# Fitting a nanobody to a flavodoxin family protein

The starting design was a 126-residue nanobody (VHH) set against a helix and a neighbouring strand of a flavodoxin family protein from Sutterellaceae. All structures and binding effects described here were computed, and only experiments could confirm them.

Target sequence: MKITVLMGSPFMDGNNDKMVRAFIRGAQEAGHEVVRFNVTDMNIEPCTKDYFDKIAKNDGSADTDDMKKILSSILESSVVVFSTPLYYYGMTAQLKAVLDHFNSKRELLMKKPIAAILLANCGGSAPWSMNGIVIHFDCICRFLHWRDGGHALAYGLAEHSIESTGALDQAYQLGLNAAAQVR

Starting nanobody: QVQLQESGGGLVQAGGSLRLSCAASGNTSDIYLMGWYRQAPGKERELVASIDSDGYTNYADSVKGRFTISRDNAKNTVYLQMNSLKPEDTAVYYCAAFTLPRSSGGSGIYKTKAYWGQGTQVTVSS

Structure prediction before any mutation:
Amino acid sequence: MKITVLMGSPFMDGNNDKMVRAFIRGAQEAGHEVVRFNVTDMNIEPCTKDYFDKIAKNDGSADTDDMKKILSSILESSVVVFSTPLYYYGMTAQLKAVLDHFNSKRELLMKKPIAAILLANCGGSAPWSMNGIVIHFDCICRFLHWRDGGHALAYGLAEHSIESTGALDQAYQLGLNAAAQVR
Amino acid sequence: QVQLQESGGGLVQAGGSLRLSCAASGNTSDIYLMGWYRQAPGKERELVASIDSDGYTNYADSVKGRFTISRDNAKNTVYLQMNSLKPEDTAVYYCAAFTLPRSSGGSGIYKTKAYWGQGTQVTVSS
Repeated sequence: MKITVLMGSPFMDGNNDKMVRAFIRGAQEAGHEVVRFNVTDMNIEPCTKDYFDKIAKNDGSADTDDMKKILSSILESSVVVFSTPLYYYGMTAQLKAVLDHFNSKRELLMKKPIAAILLANCGGSAPWSMNGIVIHFDCICRFLHWRDGGHALAYGLAEHSIESTGALDQAYQLGLNAAAQVR
Repeated sequence: QVQLQESGGGLVQAGGSLRLSCAASGNTSDIYLMGWYRQAPGKERELVASIDSDGYTNYADSVKGRFTISRDNAKNTVYLQMNSLKPEDTAVYYCAAFTLPRSSGGSGIYKTKAYWGQGTQVTVSS
């Protein structure tokens, strides 16, 4: 099956990249195809009045070519992965802008049987640090009628390497078992 | 474009050993994972063993302790050493290579691709 990964970190070789690579390894071992989007390298701006004017025209002009490629990949996928560091207790602005553009295909996205997966990491060790992003992810899943396919959450990365947290193994297992979460 | 050439299959008695080889050619620089899969008649293809570009390995539970995957320093050939073979190991064995581009060329898009060998028969007689 096909899997779309939305990688929201601005750092191509950081902890988020490590989690995504672990997920991809598990998914590939299970025979799944993965398309990874490093969204900070793509032309997706915050929604403006002009964007909503174009949505009202309903002529396909609202999304850039880059956003069209993301939406096409999601609509062909059974699993969508949101990968992000914790920036001020939420996802990165760049990943959020992509999510805001789901509006142009909302009805199709809501009808697609998708399992969503969250890969997140933060510097802090407090157990409440990820509460906001997990609740936000849950709300996205409920709104889109997407199944919650699981999370891998790495805490304490200001003090510890990600390799010491177990999060890479968790991401690998989520990739390996991704098919079990679809339905 | 990646091409995979398998060798080393054949007929062997139970308890015997075989060594499979898989040579990768073509555009091999983006291979990050290689593995061996097997398919017995009437069954689904299953992972046997995998090895990544850093040498990290994974094995199916049914072959742990009996099979060893290894990679040549040239990173173009992987081997599967199969010891203590059982009749249940009888299958067509496929080499697979998985690519993930290191660069998107500025697009921000990275696609995985799988390449498969032709398969080699391993038959273990009782």

Residues are numbered sequentially along each chain, without an antibody numbering scheme.

On the helix, the target's I24 and R25 lay against Y32 of the nanobody's CDR1. Target R25 also touched binder L33, formed a salt bridge with D52 of CDR2, and hydrogen-bonded to S50 and the backbone of Y56. Further along, target E29 was held by binder Y37, L47, S50 and N58, while target Q28 met F98 and T112 of CDR3.

CDR3 also ran alongside the strand, where binder G108, Y110 and T112 made backbone hydrogen bonds with target N38, R36 and V34, respectively. Each mutant was compared with the parent sequence, meaning the best design up to that point.

## CDR3 along the strand and beside the helix

G108E put an acidic side chain on the binder glycine whose backbone bonded to target N38. In silico, the mutation lowered affinity for the target. The glutamate kept the backbone bond and made new contacts with N38, but it also pressed against the target's negatively charged D41. Binder Y110 lost its packing on target R36 and N38. Charge repulsion and crowding probably outweighed the gains.

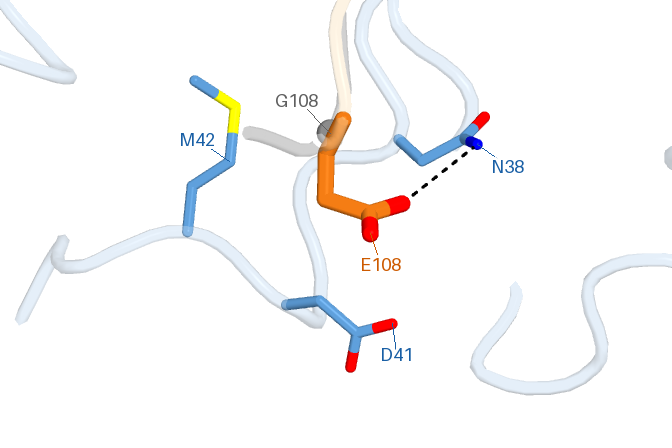
G108E near target N38, D41 and M42, with the old side chain in gray, the new one in orange and target residues in blue. Each close-up shows one of several predicted models, with close polar atoms joined by dashes; the discussion ignores those that don't recur across predictions.

S107L enlarged the adjacent binder serine, which only grazed target D41 and M42. The variant was predicted to perform far worse than the parent sequence. No reliable binding arrangement emerged, so contacts could not explain the result. The loop may need a small or polar residue here.

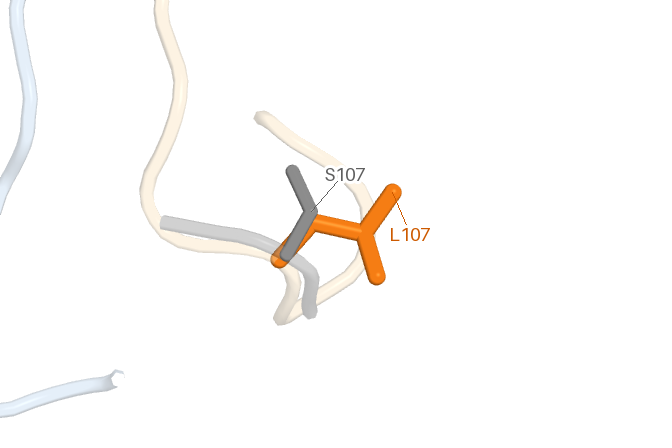
S107L, with no target residue near enough to be drawn.

F98R replaced the CDR3 phenylalanine resting on target Q28 with a long, positive side chain. The predictions made this a downgrade to binding. Arginine still lay against Q28 and added a hydrogen bond to its backbone. That bond may not have repaid the cost of drawing a charged group partly out of water.

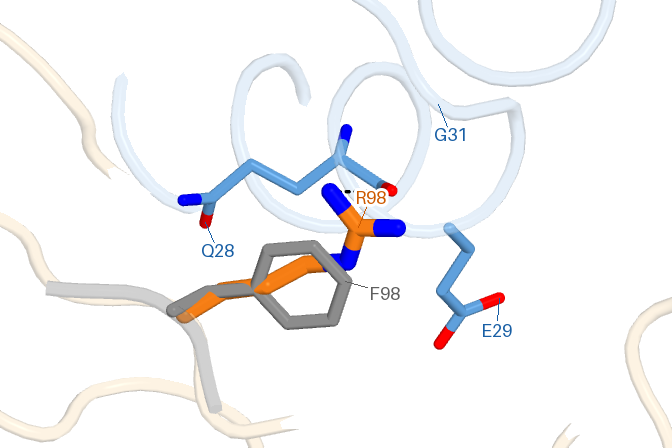
F98R beside target Q28, E29 and G31.

I109L swapped the binder isoleucine nestled against target F37, M42 and K69 for its isomer. The binder with leucine came out as a much weaker predicted hit, and it could not be placed on the target with confidence. Isoleucine branches at the beta carbon, next to the backbone, which favors an extended chain. Leucine branches further out and may have suited this strand-like segment poorly.

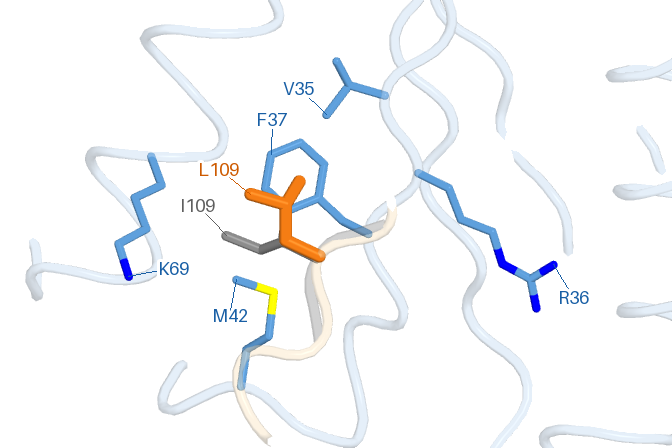
I109L with target V35, R36, F37, M42 and K69.

G106F added an aromatic ring at a binder glycine that had only slight contact with target D41. Modelled recognition of the target was poorer. The ring reached target K69 and some contacts appeared elsewhere, but binder Y110 lost its packing on target R36, as did binder T112 on target Q28. The loop may have relied on glycine's flexibility to settle into place.

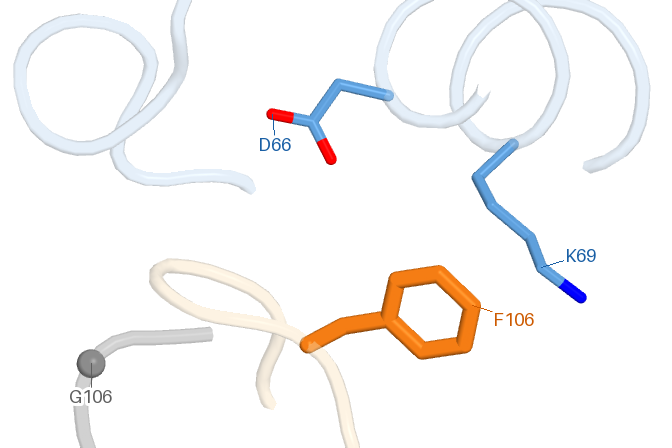
G106F near target D66 and K69, with the old binder laid onto the new pose.

F98Y added just a hydroxyl to the binder ring lying on target Q28. In silico, this reduced affinity. Tyrosine made the same contact, leaving no obvious explanation, although both it and arginine had brought polarity to a nonpolar position. The starting design remained the parent sequence.

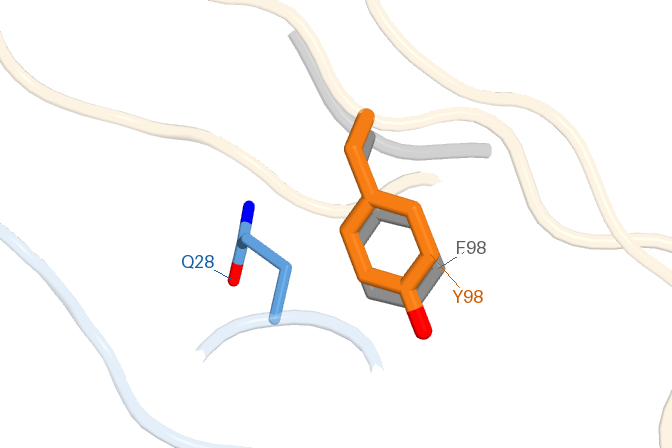
F98Y against target Q28.

## CDR1 on the helix

Y32W enlarged the CDR1 aromatic residue that sat on target I24 and R25. This variant performed better than the parent sequence in the predictions. Tryptophan kept those contacts, extended to target R21 and hydrogen-bonded to target Q28, while binder N58 gained packing on target Y172. The broad indole ring probably covered more of the helix, including the nonpolar stems of its arginines, and its NH offered a hydrogen-bond donor. Y32W was carried forward.

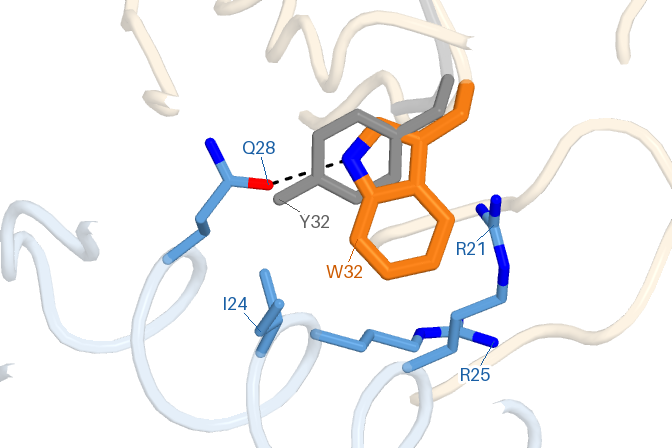
Y32W with target R21, I24, R25 and Q28.

## The strand pairing and the CDR2 polar patch

G108E was tried on the new parent sequence, where the binder glycine still bonded through its backbone to target N38. It was again a predicted downgrade. The glutamate preserved that bond and lay against target N38 and D41. This time no other contacts were lost, which pointed more directly to the neighbouring negative charges as the cause.

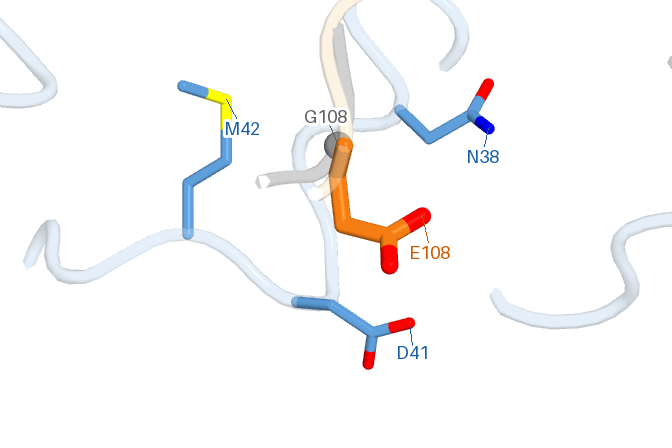
G108E in the Y32W background, near target N38, D41 and M42.

S50R replaced the small CDR2 serine that hydrogen-bonded to target R25 and E29. The resulting binder was a far weaker computed hit than the parent sequence. Arginine formed a salt bridge with E29 but brought its positive charge close to R25. Binder D52 and Y56 lost their bonds to R25, and binder L47 came away from E29. Serine apparently fitted between oppositely charged partners, whereas arginine satisfied one and disrupted the network around the other.

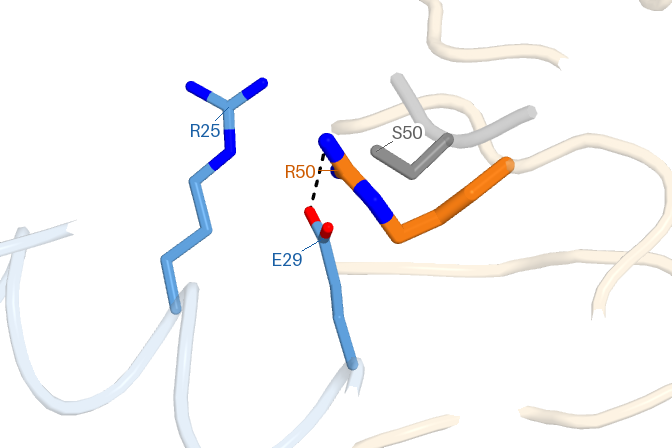
S50R with target R25 and E29.

## CDR3 side chains

I109V trimmed a carbon from the binder isoleucine that touched target F37, M42 and K69. Predicted recognition was essentially intact, and the parent sequence was retained. Valine kept only the F37 contact, and binder N58 lost its packing on target Y172. Since valine shares isoleucine's beta branch and leucine does not, shape near the backbone seemed to matter more than reach.

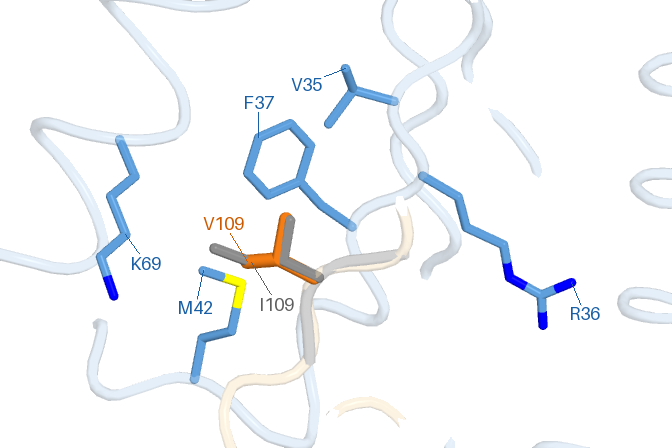
I109V with target V35, R36, F37, M42 and K69.

Y110R replaced the binder tyrosine that lay over target R36 and N38 and paired with the R36 backbone. In silico, affinity fell. Arginine kept its hold on R36 and found a salt bridge with target D17, but it lost N38 and sat close to the positive charges of target R21 and R36. Repulsion and the loss of a flat ring probably cost more than the bridge returned.

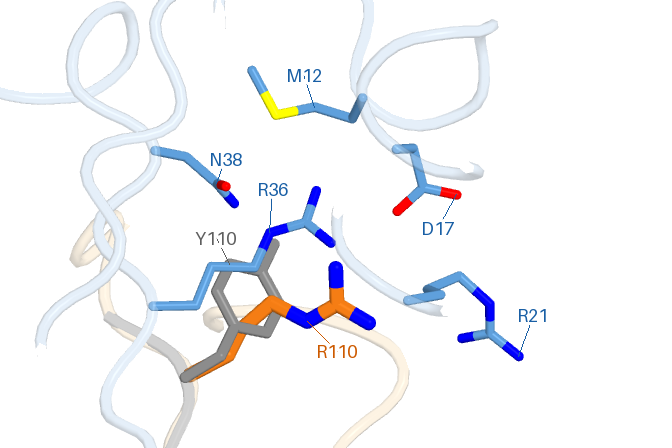
Y110R among target M12, D17, R21, R36 and N38.

F98S exchanged the binder ring on target Q28 for a small polar side chain. The variant was predicted to do worse against the target than the parent sequence. Serine hardly reached Q28, so the likely cost was the loss of nonpolar cover over that part of the helix.

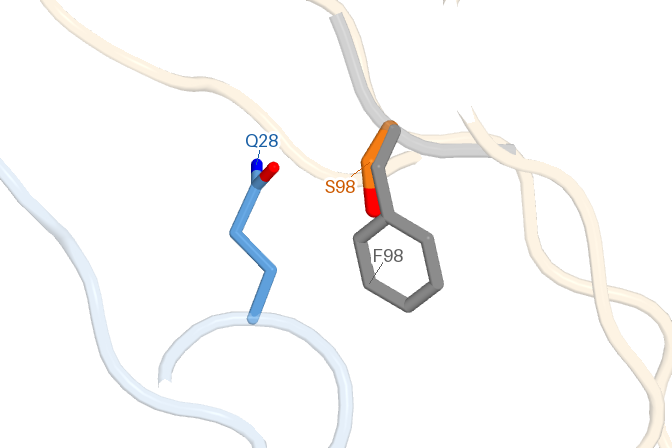
F98S beside target Q28.

Y110F removed the hydroxyl from the binder tyrosine over target R36 and N38. The calculations suggested a neutral change for binding, and it was not adopted. Phenylalanine preserved both the packing and the backbone bond to R36. Together with the arginine result, this implied that the uncharged ring was the useful feature.

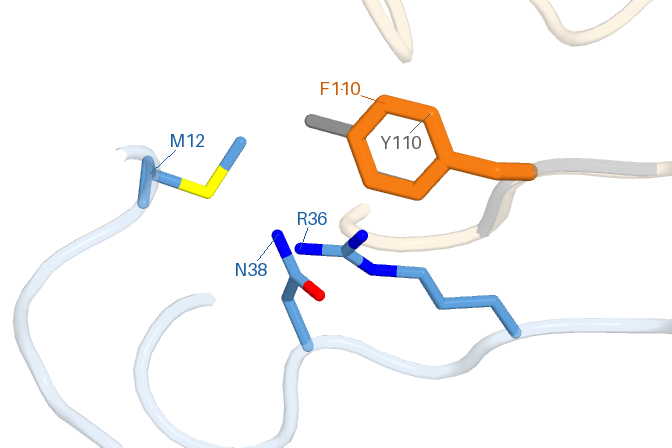
Y110F with target M12, R36 and N38.

G106V placed a compact, branched side chain on the binder glycine that skimmed target D41. This binder was a weaker predicted hit than the parent sequence. Like phenylalanine, valine contacted target K69, while binder N58 lost its packing on target Y172. That side chains of such different size both scored poorly supported a need for glycine's backbone freedom.

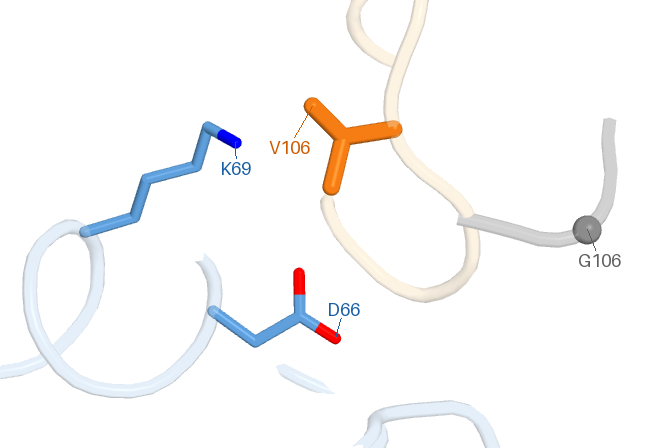
G106V near target D66 and K69, with the old binder laid onto the new pose.

F98P replaced the binder phenylalanine on target Q28 with proline, whose ring closes onto the backbone. Computed recognition was about unchanged, and phenylalanine stayed in the parent sequence. Proline still rested on Q28, and the backbone of binder T99 gained a hydrogen bond to that residue. An aromatic ring thus seemed dispensable, perhaps because proline remained nonpolar and the added bond made up for its smaller surface.

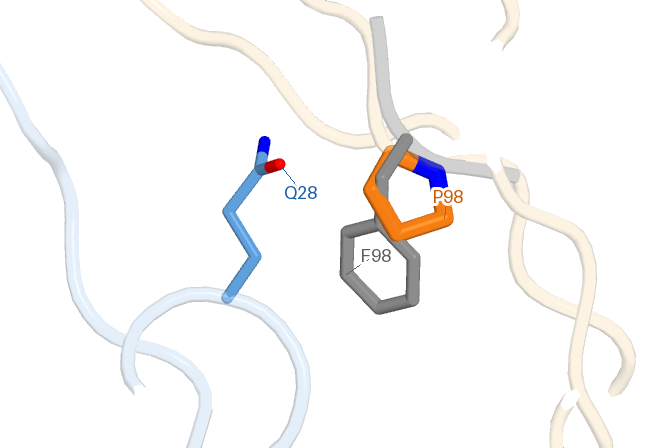
F98P against target Q28.

## CDR2 and the CDR3 backbone

S53T added a methyl group to a CDR2 serine that had no persistent contact with the target. In silico, it raised affinity. Threonine made no lasting contact either, and binder N58 lost its packing on target Y172, so the contacts did not explain the gain. It may have steadied the loop next to binder D52. S53T joined Y32W in the parent sequence.

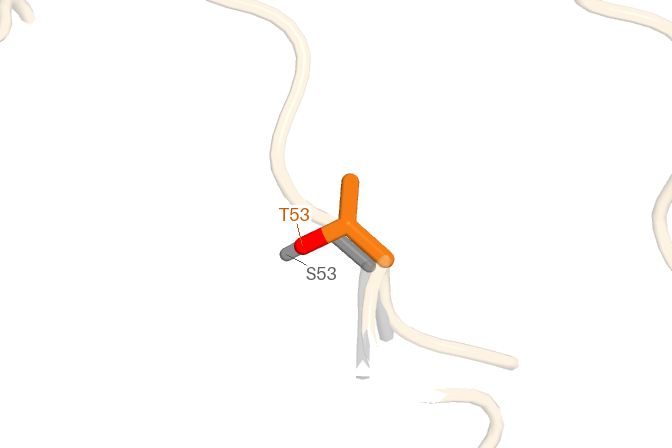
S53T, with no target residue within drawing distance.

G108E was then made in this double mutant, again replacing the binder glycine bonded to target N38. The variant performed far worse than the parent sequence in the predictions. The backbone bond survived, but glutamate once more sat against target D41. Despite some new packing elsewhere, binder W32, L100 and Y110 lost contact with target R21, I24 and R36, respectively. The charge clash recurred in every background and here may have shifted the wider interface.

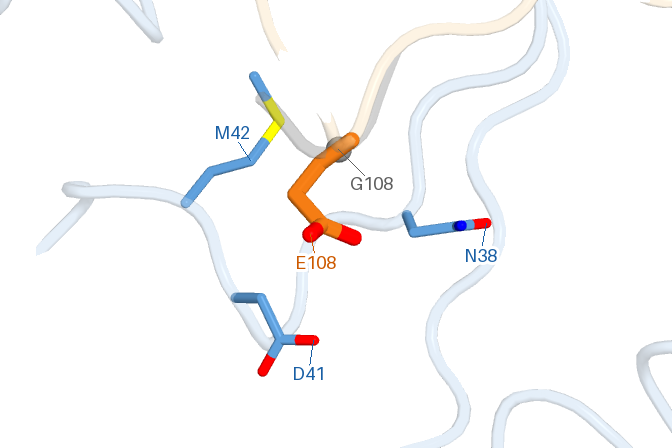
G108E in the Y32W+S53T background, near target N38, D41 and M42.

Y56R replaced the CDR2 tyrosine whose backbone hydrogen-bonded to target R25. It proved a predicted upgrade to binding and was kept. Arginine retained the backbone bond and made no new steady contact, leaving the reason unclear. Unlike the arginine at position 50, it left the network around R25 in place.

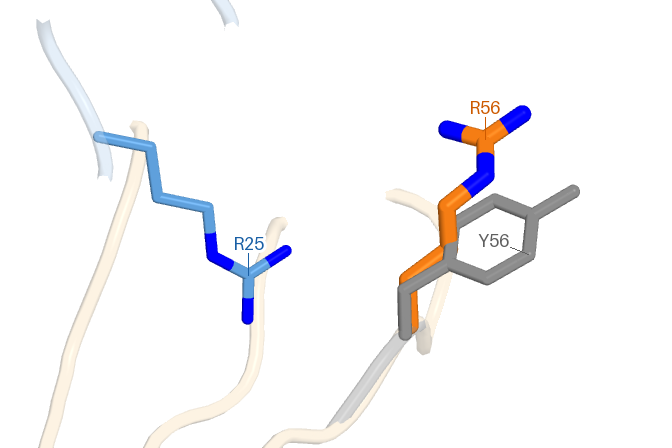
Y56R beside target R25.

## The whole interface

The best design was Y32W+S53T+Y56R. It was predicted to bind far better than the starting nanobody, and its interface was modelled with confidence.

Final nanobody: QVQLQESGGGLVQAGGSLRLSCAASGNTSDIWLMGWYRQAPGKERELVASIDTDGRTNYADSVKGRFTISRDNAKNTVYLQMNSLKPEDTAVYYCAAFTLPRSSGGSGIYKTKAYWGQGTQVTVSS

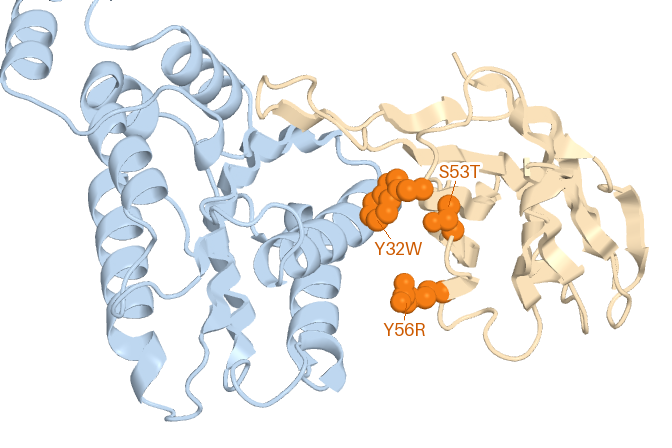
The final complex, with the target in pale blue, the binder in pale orange and the side chains that differ from the start as orange spheres.

On the target's helix, the predictions favored a broad aromatic side chain at binder position 32, with tryptophan spanning R21, I24 and R25 and bonding to Q28. Target R25 and E29 were served by a polar network built from the binder's small S50, acidic D52 and N58. Binder position 98 did best with nonpolar phenylalanine or proline against target Q28. Threonine at 53 and arginine at 56 were also preferred, though no new contact accounted for either.

Along the target's strand, the predictions favored preserving the backbone pairing through binder positions 108, 110 and 112. That went with a beta-branched isoleucine or valine at 109 against target F37, an uncharged aromatic ring at 110 over target R36 and N38, and the small G106, S107 and G108 leading into the segment.

They disfavored bulk at binder positions 106 and 107, leucine at 109, polar side chains at 98, glutamate at 108 beside target D41, and arginine at 50 or 110 among the target's own arginines. On this surface, a new salt bridge was not enough to improve predicted binding when it also brought like charges together.